# A minibinder against HxlR

HxlR is a bacterial transcriptional activator of the helix-turn-helix type. Its binding site in this work spans two helices, neighboring strands and a proline-rich loop, with basic side chains set among hydrophobic patches.

Target sequence: MNSNCNILEFKNKEYACTFEITIDLIGGKWKPLIIWHLGTKGTQRFNELKKLIPKITQKMLTQQLRELESDDLVNRKVYPQVPPKVEYSLTDLGKSLMPILSMMCKWGEDYYELITL

Starting binder, 94 residues: QLQAYLKSLGYSEKFQRAAARLIQPGLSKAERKRLFRELAEEAYHQAGHHHGHEVDEDKLANYGVAIYFMLLGAPELTPEQKRRVDEAWDEFAQ

Here is the predicted structure of the unmutated complex.
């Protein structure tokens, strides 16, 4: 992407560069963690995700997953028959973020070693 | 209509009645929360879990989320009825 001074418009919002779009889509504490766990562990039930992110509330996890689904990064499959269940998985678009998240993880590991040693 | 849909899916009459009450106007937030918990507990019971000394809250949460999205997807619910489902979920998920 050329970083000249053109204003970008995406979802009725103006951006100075496409990096800001990525931050809006997957920024924050919870969304990268959700995507990471779905990408590394595959399809998960709601409670399985919540256990992997123990500080998140049920309400917050539900909201984050709805936003990720709305952005076409996560699939939700509802099985309405008794007993009901809901499963989450990454879309192909969501999976395309995994190389980026892996590099973030590696950077974090290197940083931790640098600071603690 | 909601009750007939739920019956076709295999939900008990107790579940059907609680769901029908949950979408009615005039209930307090506490009453909607209680009704939603009844739905989750009844699904828990129908899944074959025994009524021991304590309900497994992690399993209850899974049933609650599944029930929430199942109800939102139920045919012929009005936007107002869907809002009441949202309110009940917000209170239960606290």
């Amino acid at each position: 992407m050329n970083s000249n001074c053109n204003i970008l418009e995406f979802k009725n919002k103006e951006y100075a560069c496409t990096f800001e779009i990525t931050i809006d889509l997957i920024g924050g504490k919870w969304k990268p963690l959700i995507i990471w766990h779905l990408g590394t562990k595959g399809t998960q039930r709601f409670n399985e995700l919540k256990k992997l992110i123990p500080k998140i509330t049920q309400k917050m996890l539900t909201q984050q997953l709805r936003e990720l689904e709305s952005d076409d990064l996560v699939n939700r499959k509802v099985y309405p028959q008794v007993p009901p269940k809901v499963e989450y998985s990454l879309t192909d678009l969501g999976k395309s973020l995994m190389p980026i998240l892996s590099m973030m993880c590696k950077w974090g590991e290197d940083y931790y070693e640098l600071i603690t040693l | 209509q909601l009750q007939a849909y739920l019956k076709s899916l295999g939900y008990s009459e107790k579940f059907q009645r609680a769901a029908a009450r949950l979408i009615q106007p005039g209930l307090s937030k506490a009453e909607r929360k209680r009704l939603f918990r009844e739905l989750a507990e009844e699904a828990y019971h129908q899944a074959g879990h025994h009524h021991g000394h304590e309900v497994d809250e992690d399993k209850l949460a899974n049933y609650g989320v599944a029930i929430y999205f199942m109800l939102l997807g139920a045919p012929e619910l009005t936007p107002e009825q869907k809002r009441r489902v949202d309110e009940a979920w917000d209170e239960f998920a606290q």

All structures and binding outcomes here come from computational prediction, and none is measured. Each variant is built on the working design, the best up to that point, and compared with it.

## Helix 5 and the end of helix 4

The first variant puts tyrosine in place of the binder's Trp89, which rests against target Thr62. Once it is introduced, the binder is predicted to bind more tightly. Tyr89 keeps that contact and hydrogen-bonds to target Gln58 and Thr62, so an aromatic ring with a hydroxyl seems to suit this polar patch. The mutation joins the working design.

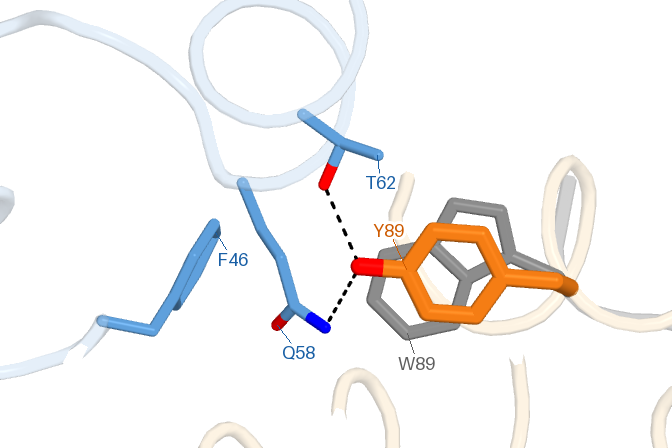
Tyrosine in place of Trp89 near target Phe46, Gln58 and Thr62, with the old side chain gray, the new one orange and target residues blue. Throughout, dashed lines are the polar contacts of just the one model drawn; the text goes by what most predictions agree on, which may be fewer bonds.

Next come aspartate in place of Ala43, phenylalanine in place of Tyr89 and leucine in place of Ala93. The old residues touch, respectively, target Pro84, Gln58 and Thr62, and Gln58 and Lys59. The predicted verdict on binding is strongly unfavorable. Phe89 lies against target Thr62 and Arg66 without the hydroxyl's hydrogen bonds, Leu93 reaches Thr62, and Asp43 brings a charge against Pro83. The lost bonds and the misplaced charge are both plausible costs.

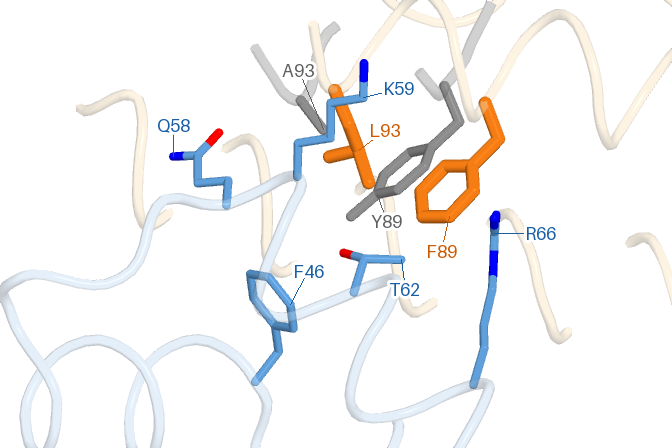
Leucine in place of Ala93 and phenylalanine in place of Tyr89, near target Gln58, Lys59, Thr62 and Arg66.

Aspartate is tried in place of the binder's Met70, which leans on target Pro80. Bearing this substitution, the binder is expected to bind less strongly. Asp70 only grazes target Pro84, and binder Leu9 loses its hold on the same loop. A short, charged side chain probably cannot cover the proline as methionine does.

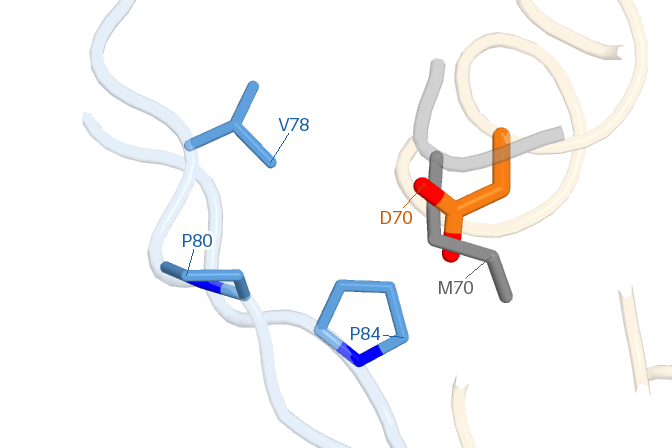
Aspartate in place of Met70, near target Val78, Pro80 and Pro84.

For glutamate in place of the binder's Ala93, which meets target Gln58 and Lys59, the model expects binding to hold about steady. Glu93 stays against Lys59 and hydrogen-bonds to target Thr62, while binder Phe69 and Tyr89 lose packing against that threonine. Gain and loss may cancel, and Ala93 stays.

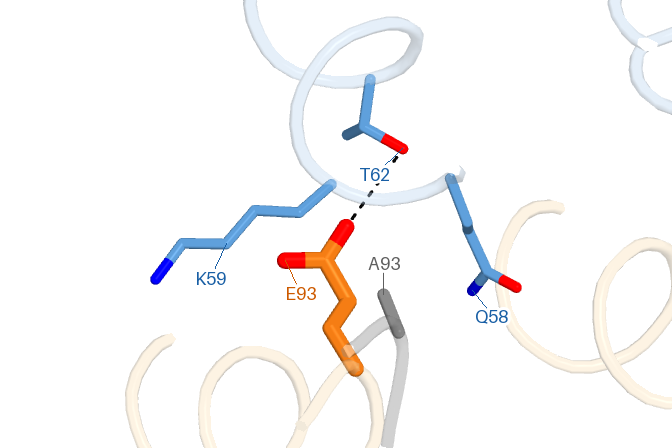
Glutamate in place of Ala93, near target Gln58, Lys59 and Thr62.

## The middle of helix 4 and its neighbors

One variant has arginine in place of the binder's Val65, which sits against target Phe46 and Val86, and valine in place of Tyr89, the partner of target Gln58 and Thr62. It is predicted to bind far less strongly than the working design. No reliable bound arrangement emerges, so its contacts are unknown. Arginine may fit the hydrophobic patch poorly, and valine cannot supply tyrosine's hydrogen bonds.

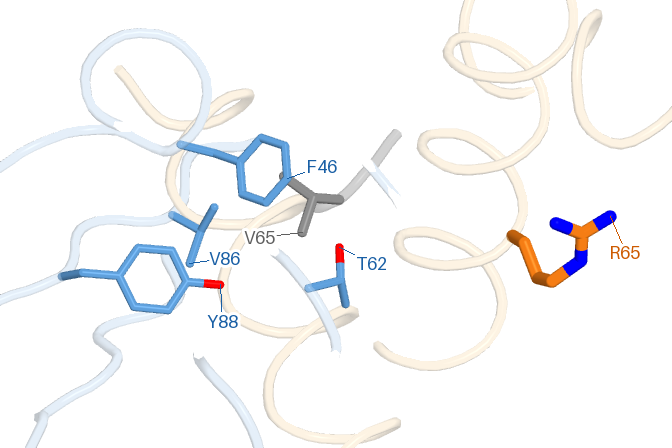
Arginine in place of Val65, overlaid on the earlier design's pose near target Phe46, Thr62, Val86 and Tyr88.

Another combines phenylalanine in place of Leu9, threonine in place of Val65 and lysine in place of Asp86. In the working design, Leu9 touches the target's Pro80 to Val82, Val65 its Phe46 and Val86, and Asp86 forms a salt bridge with its Arg66. Predicted affinity falls steeply. Phe9 retains only Pro80, Thr65 exchanges Val86 for a hydrogen bond to target Gln58, and Lys86 hardly reaches Arg66. The charge reversal is a likely contributor, though it is not tested alone.

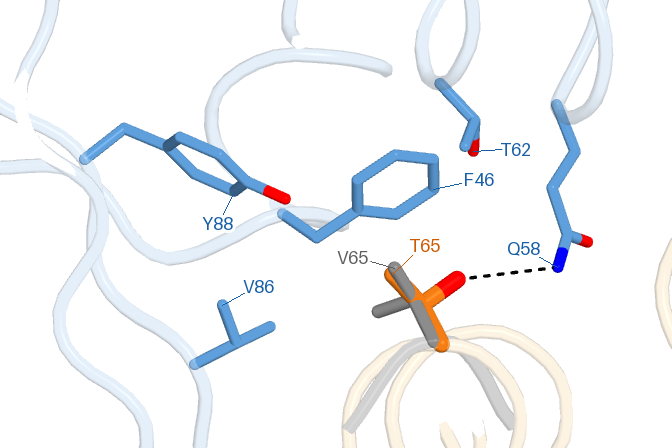
Threonine in place of Val65, near target Phe46, Gln58 and Val86.

## The start of helix 4 and the proline-rich loop

The binder's Tyr11 lies along the target loop and hydrogen-bonds to the Pro80 backbone, while its Asn62 hydrogen-bonds to target Asn47. Once phenylalanine is introduced in place of Tyr11 and aspartate in place of Asn62, the modelled binding tightens. Phe11 gives up the hydrogen bond but still covers target Gln81, Val82 and Pro84. Asp62 forms a salt bridge with target Arg45 and hydrogen-bonds to the backbone of Phe46 and Asn47. A carboxylate suits such exposed backbone amides, although the credit cannot be divided. Both mutations are carried forward.

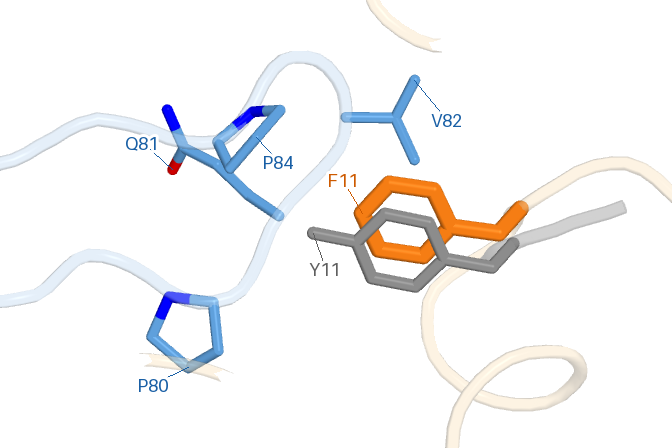
Phenylalanine in place of Tyr11, beside target Pro80, Gln81, Val82 and Pro84.

With valine in place of the binder's Leu9, which touches target Pro80, and threonine in place of Asp62, which engages target Arg45 to Asn47, the computed verdict is unfavorable. Val9 contacts both Pro80 and Gln81, but Thr62 merely rests against Asn47. Losing the salt bridge and backbone hydrogen bonds is the likelier cause.

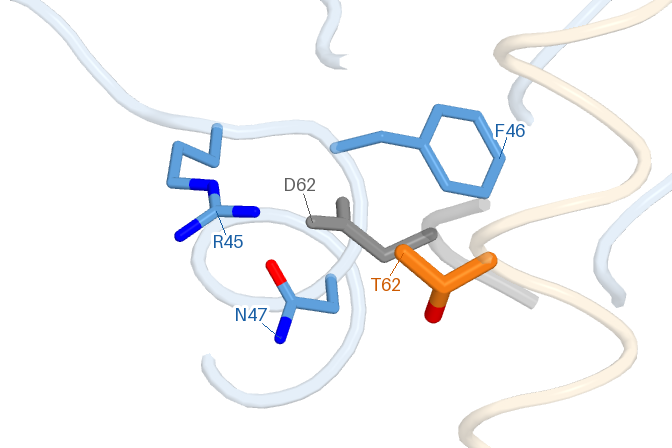
Threonine in place of Asp62, beside target Arg45, Phe46 and Asn47.

The next variant returns asparagine in place of Asp62, the partner of target Arg45, and puts leucine in place of Ala66, which nestles against target Pro84, Lys85 and Val86. Bearing these substitutions, the binder is predicted to bind much less strongly. Asn62 keeps only hydrogen bonding to target Asn47. Leu66 loses Lys85, and neighboring contacts rearrange, suggesting that crowding adds to the loss of charge.

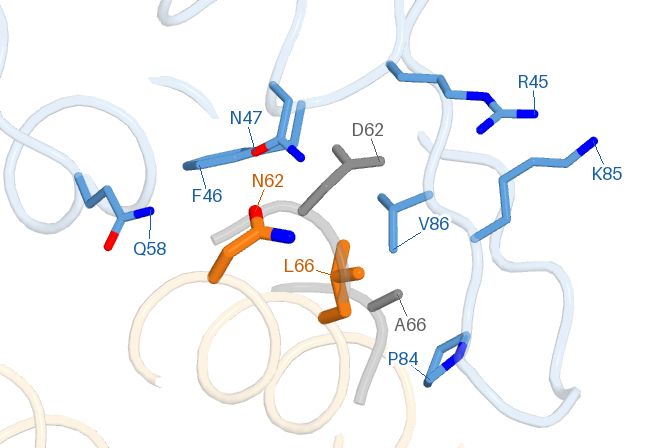
Leucine in place of Ala66 and asparagine in place of Asp62, near target Arg45, Asn47, Pro84 and Val86.

## The two ends of helix 4

The binder's Asp58 forms a salt bridge with target Lys51, whereas Gly73 and Ala74 have no stable contact. For leucine in place of Asp58, glutamate in place of Gly73 and serine in place of Ala74, the model expects binding to rise. Leu58 lies against target Lys50 and Lys51, whose long stems can offer hydrophobic surface. Glu73 pairs with target Arg76 and touches Val78, while Ser74 remains unengaged. Binder Asp90 also pairs with target Lys59. Either end of the helix could supply the gain, and all three mutations are kept.

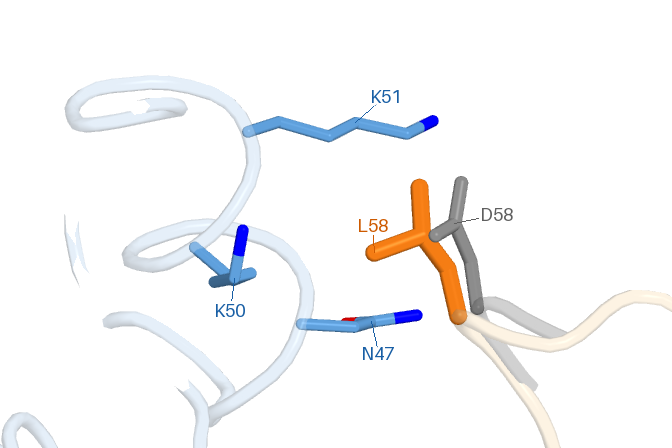
Leucine in place of Asp58, near target Asn47, Lys50 and Lys51.

Glutamate in place of Asp62 and arginine in place of Glu73 alter the partners of target Arg45 and Arg76, and methionine in place of Phe92 changes a residue that brushes target Gln58. This variant is expected to bind less strongly than the working design. Glu62 keeps the salt bridge but loses the backbone hydrogen bonds, perhaps through its extra length. Arg73 pairs with target Glu69 but brings positive charge close to Arg76, another possible cost. Met92 remains marginal.

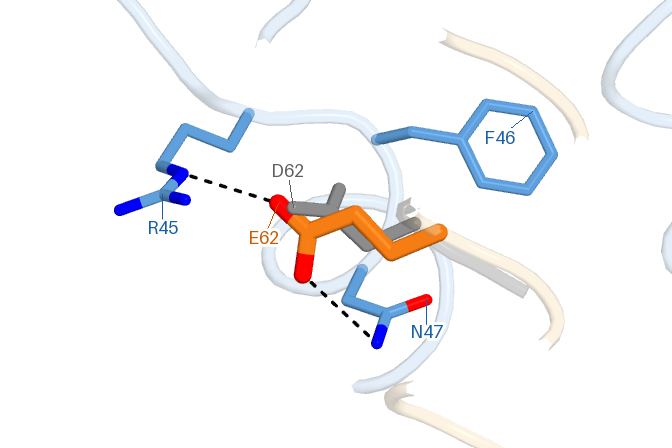
Glutamate in place of Asp62, beside target Arg45, Phe46 and Asn47.

## Around the target's arginines

Phenylalanine goes in place of the binder's Tyr5, which skims target Pro80, and tryptophan in place of Phe69, which contacts target Thr62, Arg66 and Arg76. Predicted affinity stays roughly level. Phe5 has no lasting contact, and Trp69 trades Thr62 for target Val78, apparently for little net gain. Neither mutation is adopted here.

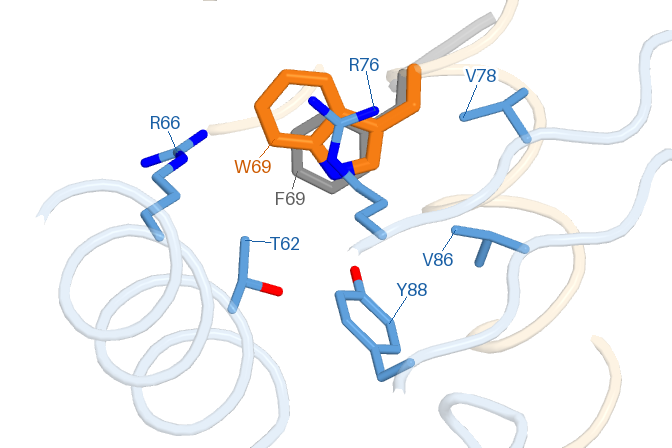
Tryptophan in place of Phe69, near target Thr62, Arg66, Arg76 and Val78.

The binder's Ala43 touches target Pro84, and its Glu73 reaches target Arg76 and Val78. Once leucine is introduced in place of Ala43 and aspartate in place of Glu73, predicted binding weakens. Asp73 preserves the salt bridge but loses Val78. Leu43 still meets Pro84, yet binder Gln46 and Ala47 come away from the target loop, possibly displaced by the larger side chain.

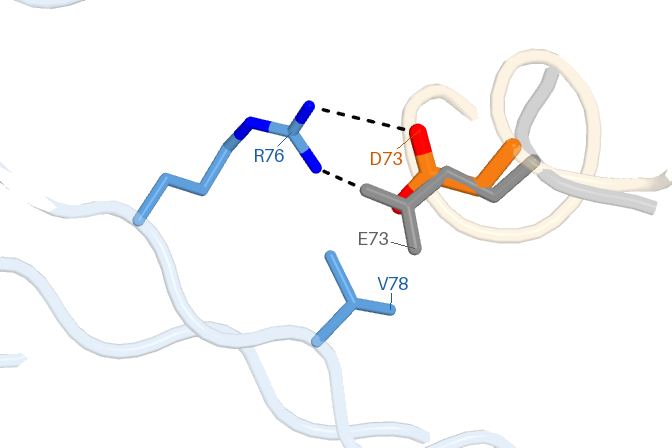
Aspartate in place of Glu73, beside target Arg76 and Val78.

A further variant carries leucine in place of Asp62, lysine in place of Phe69 and glutamine in place of Tyr89. The originals engage the target at Arg45 to Asn47, at Thr62, Arg66 and Arg76, and at Gln58 and Thr62. The modelled verdict is heavily unfavorable, and the binder's placement is too uncertain for contacts to be read. Removing a carboxylate and two rings while adding a positive charge near arginines plausibly disrupts too much at once.

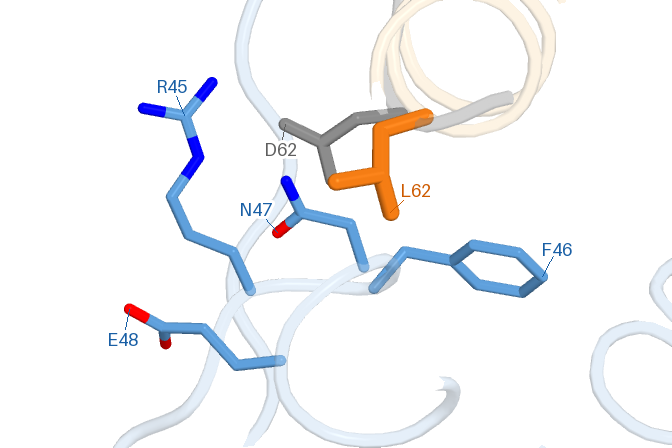
Leucine in place of Asp62, overlaid on the earlier design's pose near target Arg45, Phe46, Asn47 and Glu48.

Leucine in place of the binder's Tyr68, which hydrogen-bonds to target Arg66, is paired with tryptophan in place of Phe69, which touches target Thr62, Arg66 and Arg76. Bearing both, the binder is predicted to bind more strongly. Trp69 spans target Arg66, Arg76 and Val78, while Leu68 makes only glancing contact. Since tryptophan brought no clear gain alongside Phe5, Leu68 may help on its own or let the larger ring settle. The contacts do not decide this. Both mutations enter the working design.

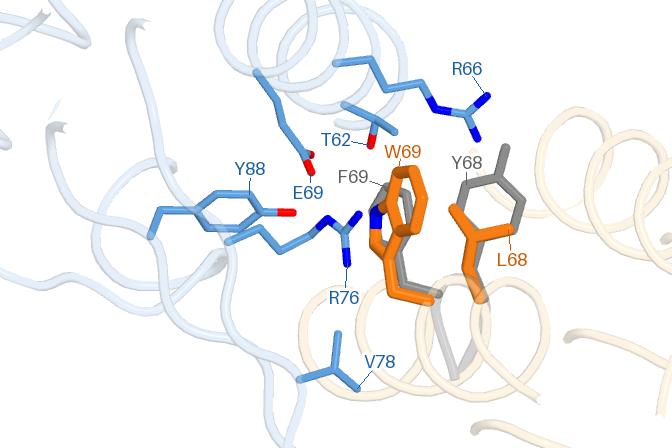
Tryptophan in place of Phe69 and leucine in place of Tyr68, near target Thr62, Arg66, Arg76 and Val78.

## Along the target's strands

For arginine in place of the binder's Ala66, which fits against target Pro84, Lys85 and Val86, the model expects binding to fall sharply. The new arginine hydrogen-bonds to the Pro84 backbone but approaches target Arg45, and binder Asp62 loses its salt bridge there. Repulsion probably contributes, and together with the leucine variant this suggests there is little room at position 66.

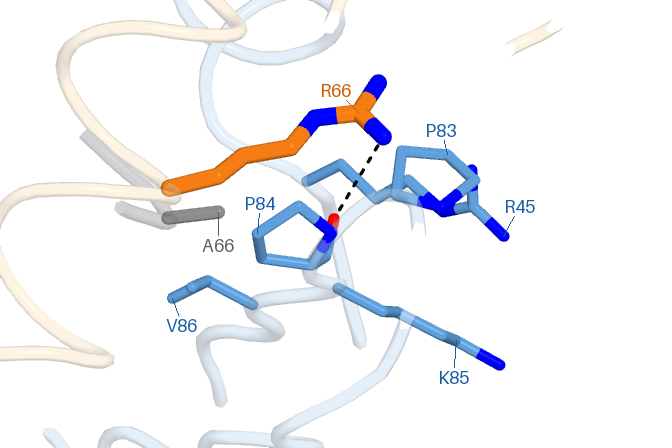
Arginine in place of Ala66, near target Arg45, Pro84, Lys85 and Val86.

Glycine is tried in place of the binder's Leu9, which contacts target Pro80, along with methionine in place of Glu73, which contacts target Arg76 and Val78. The variant is predicted to bind less strongly than the working design. Gly9 leaves Pro80 and scarcely meets target Val82, while Met73 retains Val78 without the salt bridge. Either loss could account for the decline.

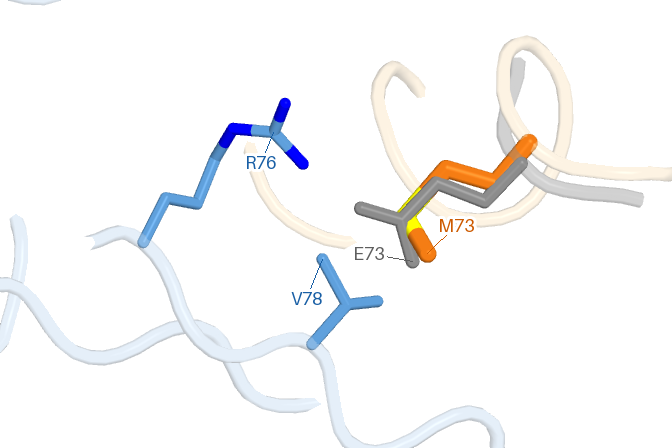
Methionine in place of Glu73, beside target Arg76 and Val78.

Aspartate in place of Trp69 and methionine in place of Tyr89 remove the binder's rings from target Arg66, Arg76 and Val78 and from target Gln58 and Thr62. Computed affinity falls a long way. Asp69 gains a salt bridge with Arg76 but loses Arg66, and Met89 makes only faint contact. The new charge pair apparently cannot make up for the missing aromatic surface and hydrogen bonds.

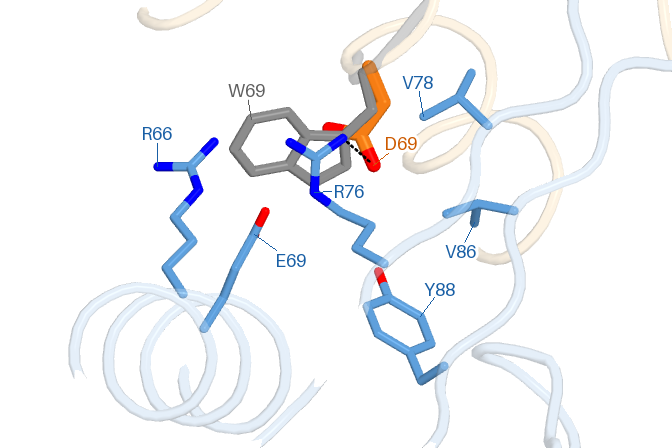
Aspartate in place of Trp69, near target Arg66, Arg76 and Val78.

## What the target asks of a binder

The best design overall carries Phe11, Leu58, Asp62, Leu68, Trp69, Glu73, Ser74 and Tyr89. It is predicted to bind far better than the starting binder, with a confidently modelled interface.

Its sequence: QLQAYLKSLGFSEKFQRAAARLIQPGLSKAERKRLFRELAEEAYHQAGHHHGHEVDELKLADYGVAILWMLLESPELTPEQKRRVDEAYDEFAQ

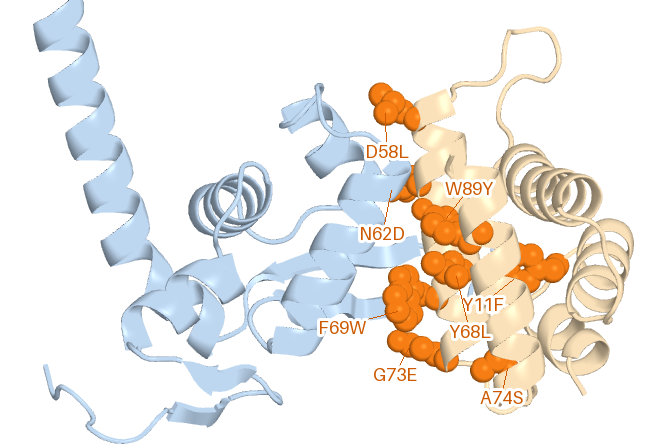
The final complex, with the target pale blue, the binder pale orange and side chains that differ from the start shown as orange spheres.

The predictions favor acidic binder residues facing the target's arginines: Asp62 at Arg45, Glu73 at Arg76 and Asp86 at Arg66. Length appears to matter, since aspartate at 62 also engages the target backbone and glutamate at 73 also reaches target Val78. Elsewhere on the binder, they favor a large aromatic at 69 accompanied by Leu68, and tyrosine at 89 for hydrogen bonds to target Gln58 and Thr62.

Hydrophobic binder residues complete the modelled interface. Leu9, Phe11 and Met70 cover the proline-rich loop, Val65 meets target Phe46, and Leu58 lies along target Lys50 and Lys51. Small alanines seem to suit binder positions 43 and 66.

Because many mutations come in groups, most single-position preferences remain inferences, with Tyr89, Met70 and Ala66 tested most directly. The predictions argue against positive charge near the target's arginines, bulk at binder position 66, charged residues against the hydrophobic patches, and giving up the rings at 69 and 89.